Interviewer: The target is a bacterial isopropylmalate/homocitrate/citramalate synthase: MKGVEIVKAYYNSFNQKDWQGMLDLLDENIRHESNQGDVRVGKEKFTAFLQKMDESYEETLTDMVFLAEETGTRVAVEFVVNGIYKKGEEGLPEAHGQTYVLPAGAFLEVKDGKITRVTTYYNLTLWIELVSK

The starting nanobody, numbered sequentially like the target, is: QVQLQESGGGLVQAGGSLRLSCVASGRTDIIKAMVWFRQAPGKERKFVAAIYGGDINYAESVKGRFTISRDNAKNTVHLQMNSLKPEDTAVYYCHSMRNMFEGGYWGKGTQVTVSS

Co-folded model of the target and the binder:
Amino acid sequence: MKGVEIVKAYYNSFNQKDWQGMLDLLDENIRHESNQGDVRVGKEKFTAFLQKMDESYEETLTDMVFLAEETGTRVAVEFVVNGIYKKGEEGLPEAHGQTYVLPAGAFLEVKDGKITRVTTYYNLTLWIELVSK
Amino acid sequence: QVQLQESGGGLVQAGGSLRLSCVASGRTDIIKAMVWFRQAPGKERKFVAAIYGGDINYAESVKGRFTISRDNAKNTVHLQMNSLKPEDTAVYYCHSMRNMFEGGYWGKGTQVTVSS
């Protein structure tokens, strides 16, 4: 299966809130990164991230465009995040169920039919503005 | 952890200018975005401006009048406020953030009062 097909399945599972479907596509030592410098390694930490996402946010990705180089091992995705900010926590802006529309993207690596890295890029200052009115 | 201290507030006439500063100390290596919020009497805190590297965002009500800037060597963020209006009267808070999942830190605030 080409890397782009695996990445499409991964984001389709995200949009269906099928967290296990996402996890099944990941390497055991998955690197989960963001453009803020965050790094989480392994399915255990990725699972904790998904639990936090499910509790605090409801996000649906639209306008997805998938790009891959010739070998299919490196994939880029651009998309729009349509989110609801459901639950805040200390030190973040308060959550009131406000919605946001946030351009974002990701770079992924695929090896041996599994995603080995997901690096998600989003504009943090824009998110802060959108949820803080 | 991280301590944030604002300064530069005061009383100013409408149309005037003020420059706020916020100095970060402690674990400044974990600071990513620096944000100004403001809180008018009886109101919730509202976003004013944020800066993270080359990414800057402003609330619509302050675009063109306020400028956020950052001096990483001094761990300081500034808010240059021009063409001040009475509705800009508020306590201005400095805030630091890492990402949308982890909470950040608040300063104690500095009062800005704009008289007509």

Designer: All structures and binding outcomes here are computed, with no experimental support.

Interviewer: What does M to R at position 100, in the binder's CDR3, do?

Designer: Predicted binding is improved, making this the running best. Like methionine, arginine lies against the target's Y57, Y122 and W127. Its charged tip adds a salt bridge to target E59 and a hydrogen bond to target Y100, which probably explains the gain.

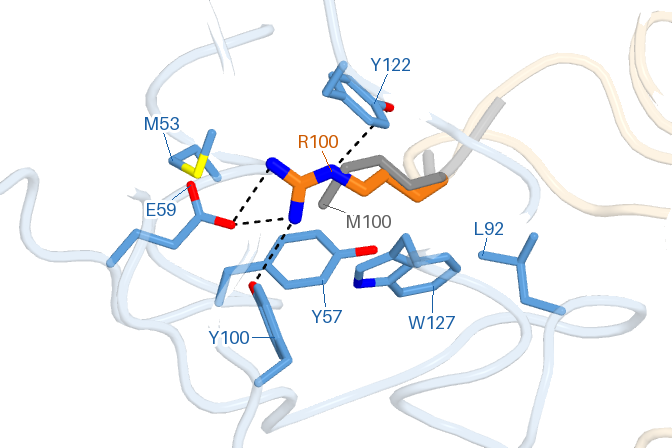
M to R at position 100 near target Y57, E59, Y122 and W127, with the old side chain gray, the new one orange and target residues blue. Only one of the repeated predictions is pictured each time, with dashes for its possible hydrogen bonds; the text goes by what most predictions agree on, which may be fewer bonds.

Interviewer: And G to Q at position 104, also in CDR3?

Designer: The predicted effect is strongly negative, so glycine stays. Glutamine touches the target's G91 and L92 but gives up glycine's backbone hydrogen bond to target E90. A side chain may obstruct the close approach of the two loops.

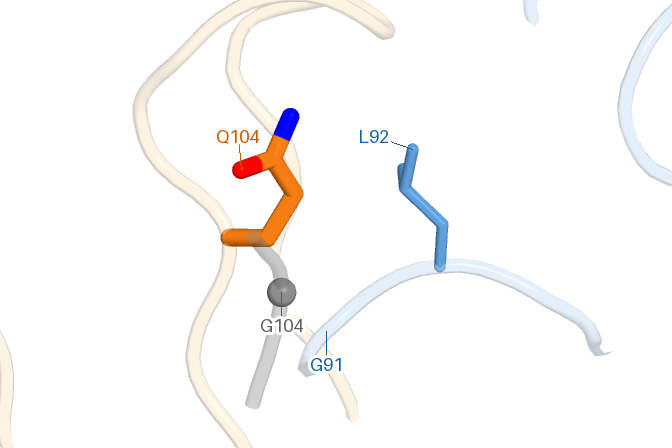
G to Q at position 104, with target G91 and L92.

Interviewer: What about N to R at position 57, in CDR2?

Designer: It is predicted to boost binding and is carried forward. Asparagine hydrogen-bonds to the target's T125 and E129. Arginine rests along T125 and L126 and forms a salt bridge with E129, plausibly a better match for this acidic spot on the helix.

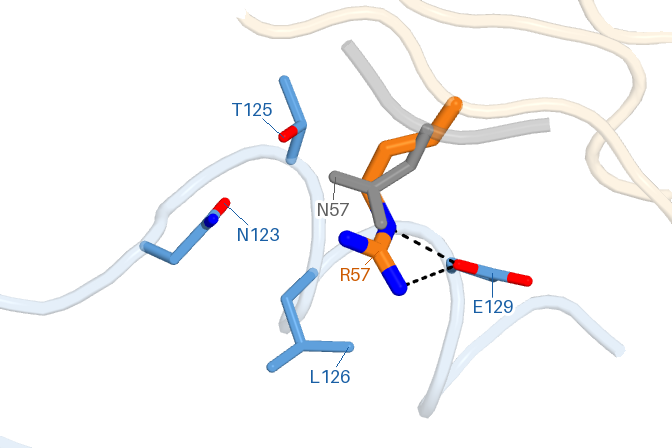
N to R at position 57, with target T125, L126 and E129.

Interviewer: How does K to R at position 32, in CDR1, fare?

Designer: Predicted binding is essentially unchanged, so lysine remains. It has no consistent target contact, and arginine only grazes the target's Q36.

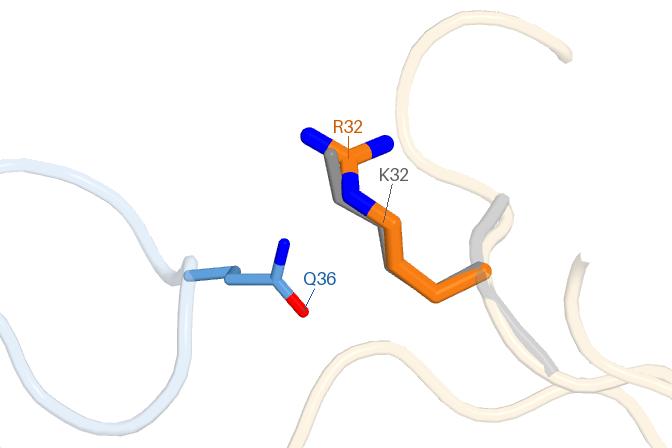
K to R at position 32, with target Q36.

Interviewer: What happens with M to A at position 97, in CDR3?

Designer: That mutation is computed to be unfavorable and is dropped. Methionine nestles among the target's L92, L124, W127 and I128, while alanine just brushes L124 and I128. It probably leaves this hydrophobic patch underfilled.

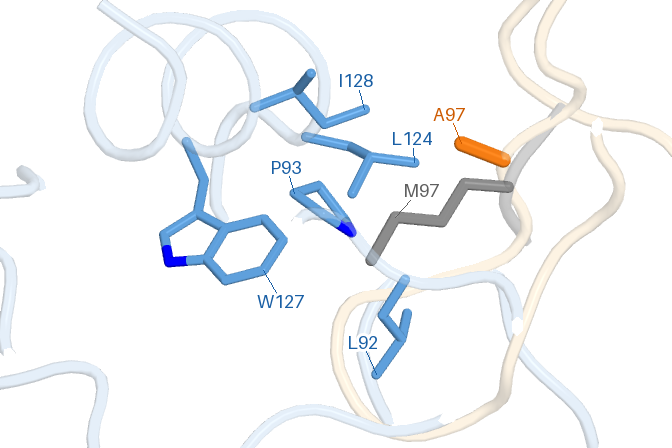
M to A at position 97, with target L92, L124, W127 and I128.

Interviewer: And R to L at position 57?

Designer: This candidate is inferior by the score, so arginine stays. Leucine still covers the target's T125 and L126 but cannot form the salt bridge with E129, suggesting that packing provides only part of arginine's benefit.

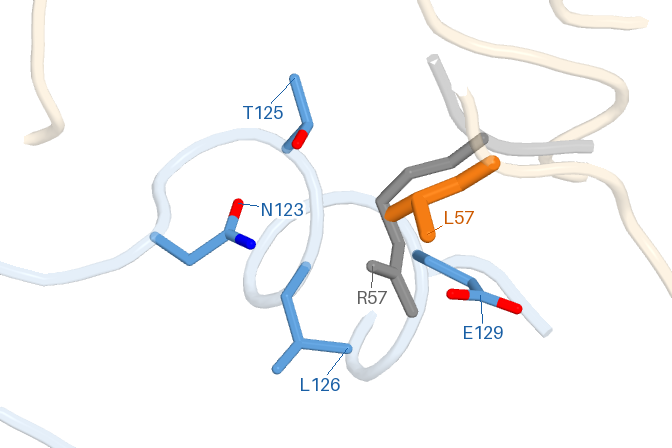
R to L at position 57, with target T125, L126 and E129.

Interviewer: What about two CDR3 mutations together, F to L at position 101 and G to I at position 103?

Designer: The predicted effect is positive, and both enter the running best. Leucine keeps phenylalanine's contacts with the target's F49, K52, M53 and Y57 and adds a backbone hydrogen bond to K52. Isoleucine leans on target E90, whereas glycine only skims G91 and L92. Binder G104 also shifts its backbone bond from target G91 to E90. Neither mutation can be credited separately.

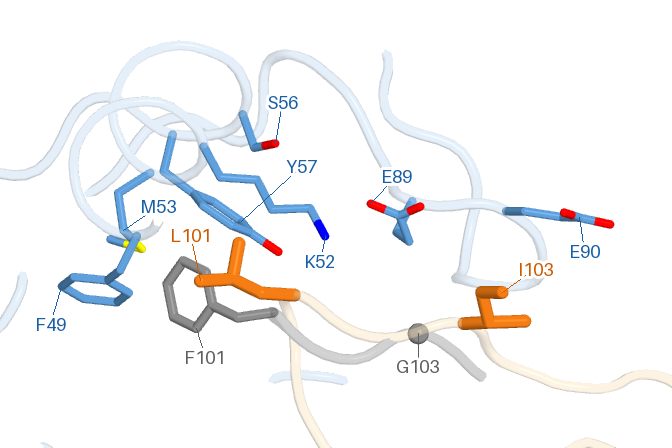
F to L at position 101 and G to I at position 103, with target F49, K52, M53, Y57 and E90.

Interviewer: How about D to G at position 55, in CDR2?

Designer: Predicted binding is sharply reduced, and aspartate is retained. It hydrogen-bonds to the target's N123 and T125, while glycine makes no lasting contact. The binder likely loses a polar anchor at the start of that helix.

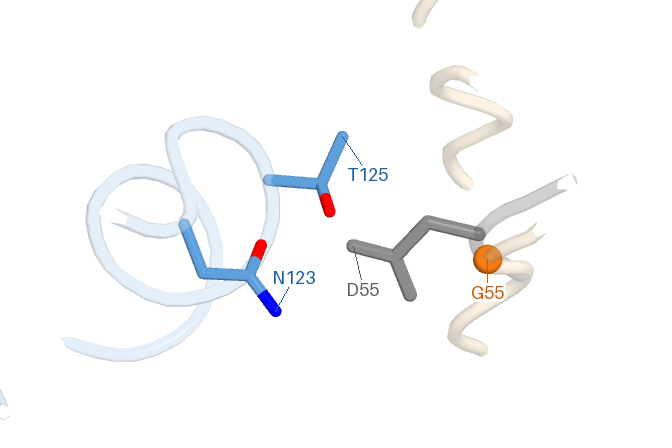
D to G at position 55, with target N123 and T125.

Interviewer: What of Y to E at position 58, in CDR2, with G to Q at position 104?

Designer: The pair is far inferior by the score and is discarded. Either residue at 58 hardly reaches target E129. Glutamine at 104 again loses the backbone bond to target E90, and its earlier result alone makes it the likelier cause.

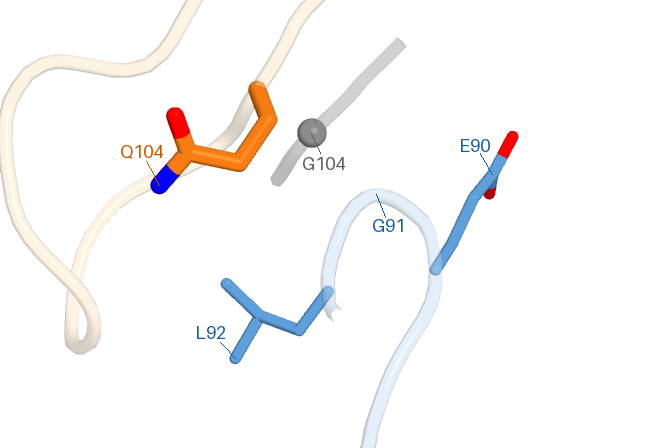
G to Q at position 104, with target E90, G91 and L92.

Interviewer: And D to N at position 55 with R to L at position 57?

Designer: Together they are predicted to diminish binding greatly, so neither is kept. Leucine again forfeits the salt bridge to target E129. Asparagine preserves the hydrogen bonds to target N123 and T125. The drop exceeds leucine's alone, hinting that aspartate's charge matters, though that comparison involves an earlier running best.

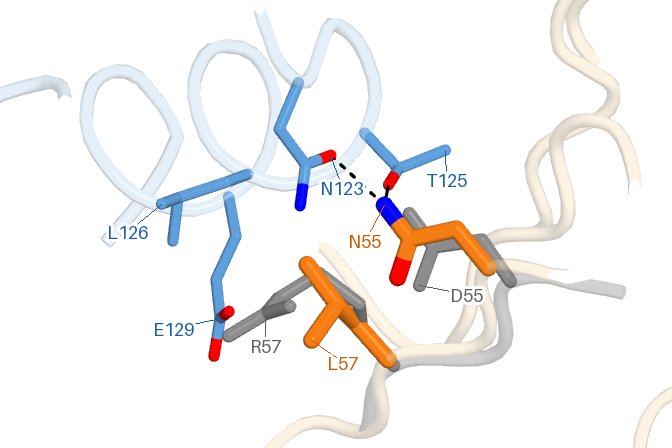
D to N at position 55 and R to L at position 57, with target N123, T125, L126 and E129.

Interviewer: What follows from I to L at position 103 with G to K at position 104?

Designer: The combination is computed to be highly unfavorable, and the running best stands. Lysine gains a salt bridge to target E89, but both positions lose their contacts with target E90. In the binder's framework, F37 also comes away from target I128 and S132. The new charge pair apparently cannot offset these losses.

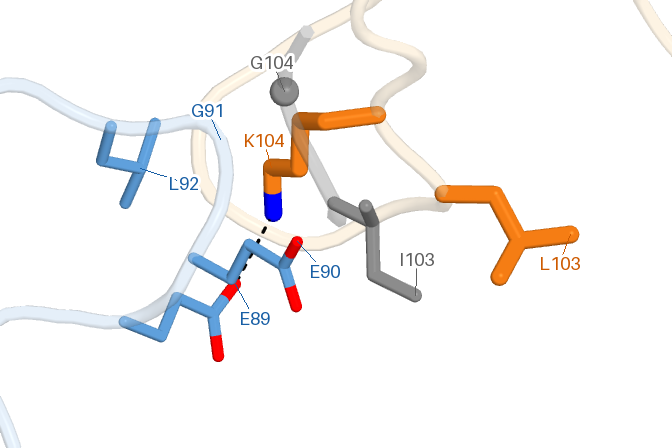
I to L at position 103 and G to K at position 104, with target E89, E90, G91 and L92.

Interviewer: And G to L at position 104 alone?

Designer: The predicted effect is heavily negative, so glycine stays. Leucine finds no stable contact, the backbone bond to target E90 disappears, and binder V35 and F37 leave target I128. As with glutamine, added bulk seems to disturb the wider fit.

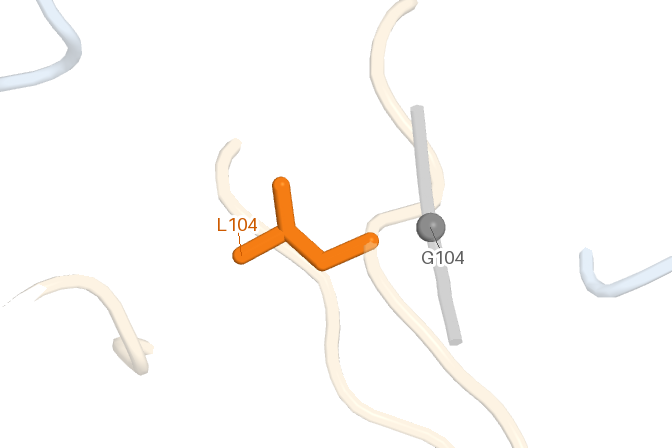
G to L at position 104, with the old binder overlaid on the new pose and no target residue near enough to draw.

Interviewer: What does A to T at position 59, in CDR2, do?

Designer: It leaves predicted binding about the same and is not adopted. Both residues sit at the rim, scarcely touching target E129.

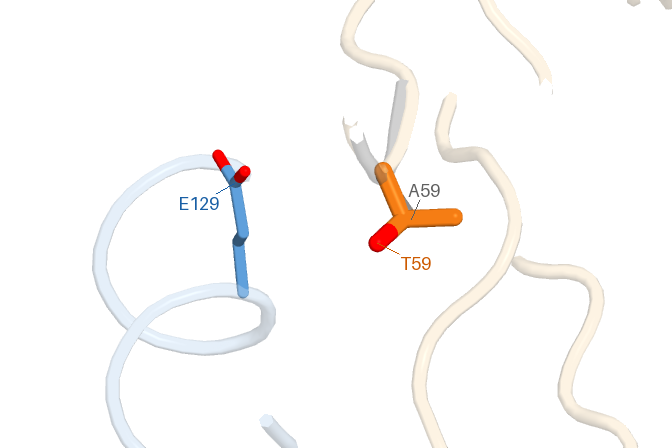
A to T at position 59, with target E129.

Interviewer: How does L to W at position 101 compare?

Designer: The predicted effect is roughly neutral, so leucine remains. Tryptophan keeps the target's F49 and M53 but exchanges K52 and Y57 for D38 and R40. The gains and losses may cancel.

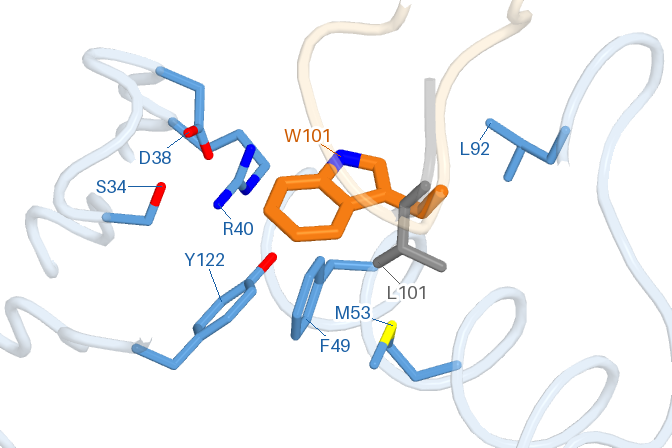
L to W at position 101, with target D38, R40, F49 and M53.

Interviewer: What about D to N at position 55 with R to M at position 100?

Designer: Predicted binding is greatly reduced, and both are set aside. Asparagine again holds the bonds to target N123 and T125. Methionine keeps the aromatic packing but loses the salt bridge to target E59 and the hydrogen bonds to target Y100 and Y122. That fits arginine's earlier advantage, although asparagine may share the blame.

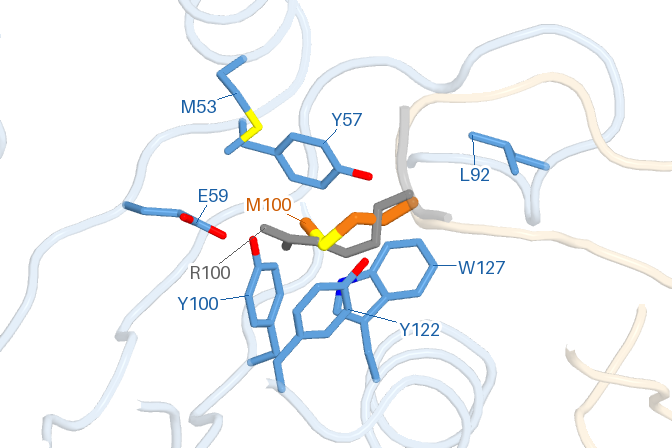
R to M at position 100, with target Y57, E59, Y100, Y122 and W127.

Interviewer: And R to K at position 57?

Designer: Lysine is inferior by the score, so arginine stays. It touches the target's T125, L126 and E129, but without the salt bridge. Positive charge alone seems insufficient, and arginine's longer reach and broader tip may matter.

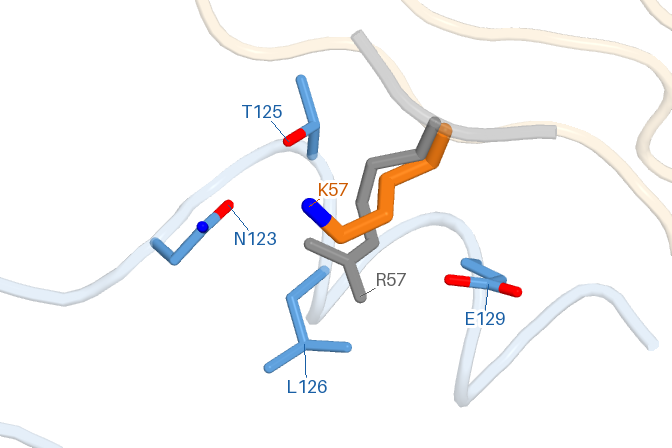
R to K at position 57, with target T125, L126 and E129.

Interviewer: What about G to D at position 104 with Y to H at position 105, in CDR3?

Designer: They are predicted to diminish binding severely and are not kept. Neither new residue maintains a target contact, so glycine's backbone bond to E90 and tyrosine's faint contact with G91 both vanish. The other results at 104 point toward aspartate, but this candidate does not isolate it.

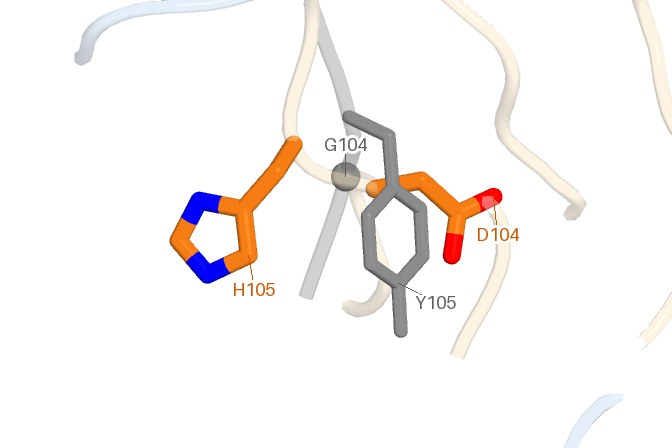
G to D at position 104 and Y to H at position 105, with the old binder overlaid on the new pose and no target residue near enough to draw.

Interviewer: Which design is best overall?

Designer: It combines N to R at position 57, M to R at position 100, F to L at position 101 and G to I at position 103. Its modelled interface is confident, and predicted binding is much improved over the start.

Its sequence is: QVQLQESGGGLVQAGGSLRLSCVASGRTDIIKAMVWFRQAPGKERKFVAAIYGGDIRYAESVKGRFTISRDNAKNTVHLQMNSLKPEDTAVYYCHSMRNRLEIGYWGKGTQVTVSS

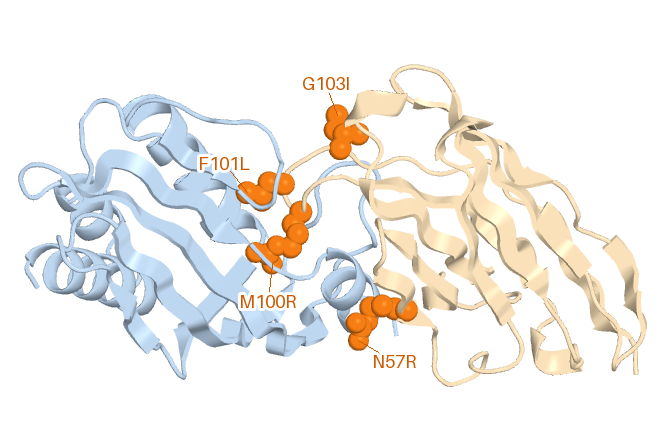
The final complex, with the target pale blue, the binder pale orange and side chains differing from the start as orange spheres.

Interviewer: What does this target want from a binder?

Designer: The predictions favor arginine at binder positions 57 and 100, where it combines packing with salt bridges to target E129 and E59, respectively. They favor aspartate at 55 for the target's N123 and T125, and a sizeable hydrophobic side chain at 97 for L92, W127 and I128. Position 101 accepts leucine or tryptophan against target F49 and M53, and leucine there is favored jointly with isoleucine at 103. Binder V35, F37 and F47 complete the cover over target I128.

Position 104 is best left as glycine, its backbone close to the target's loop at E90 and G91. The predictions discourage adding a side chain there, stripping down 55 or 97, or surrendering either arginine's salt bridge, while the conservative changes at peripheral positions 32 and 59 offer little.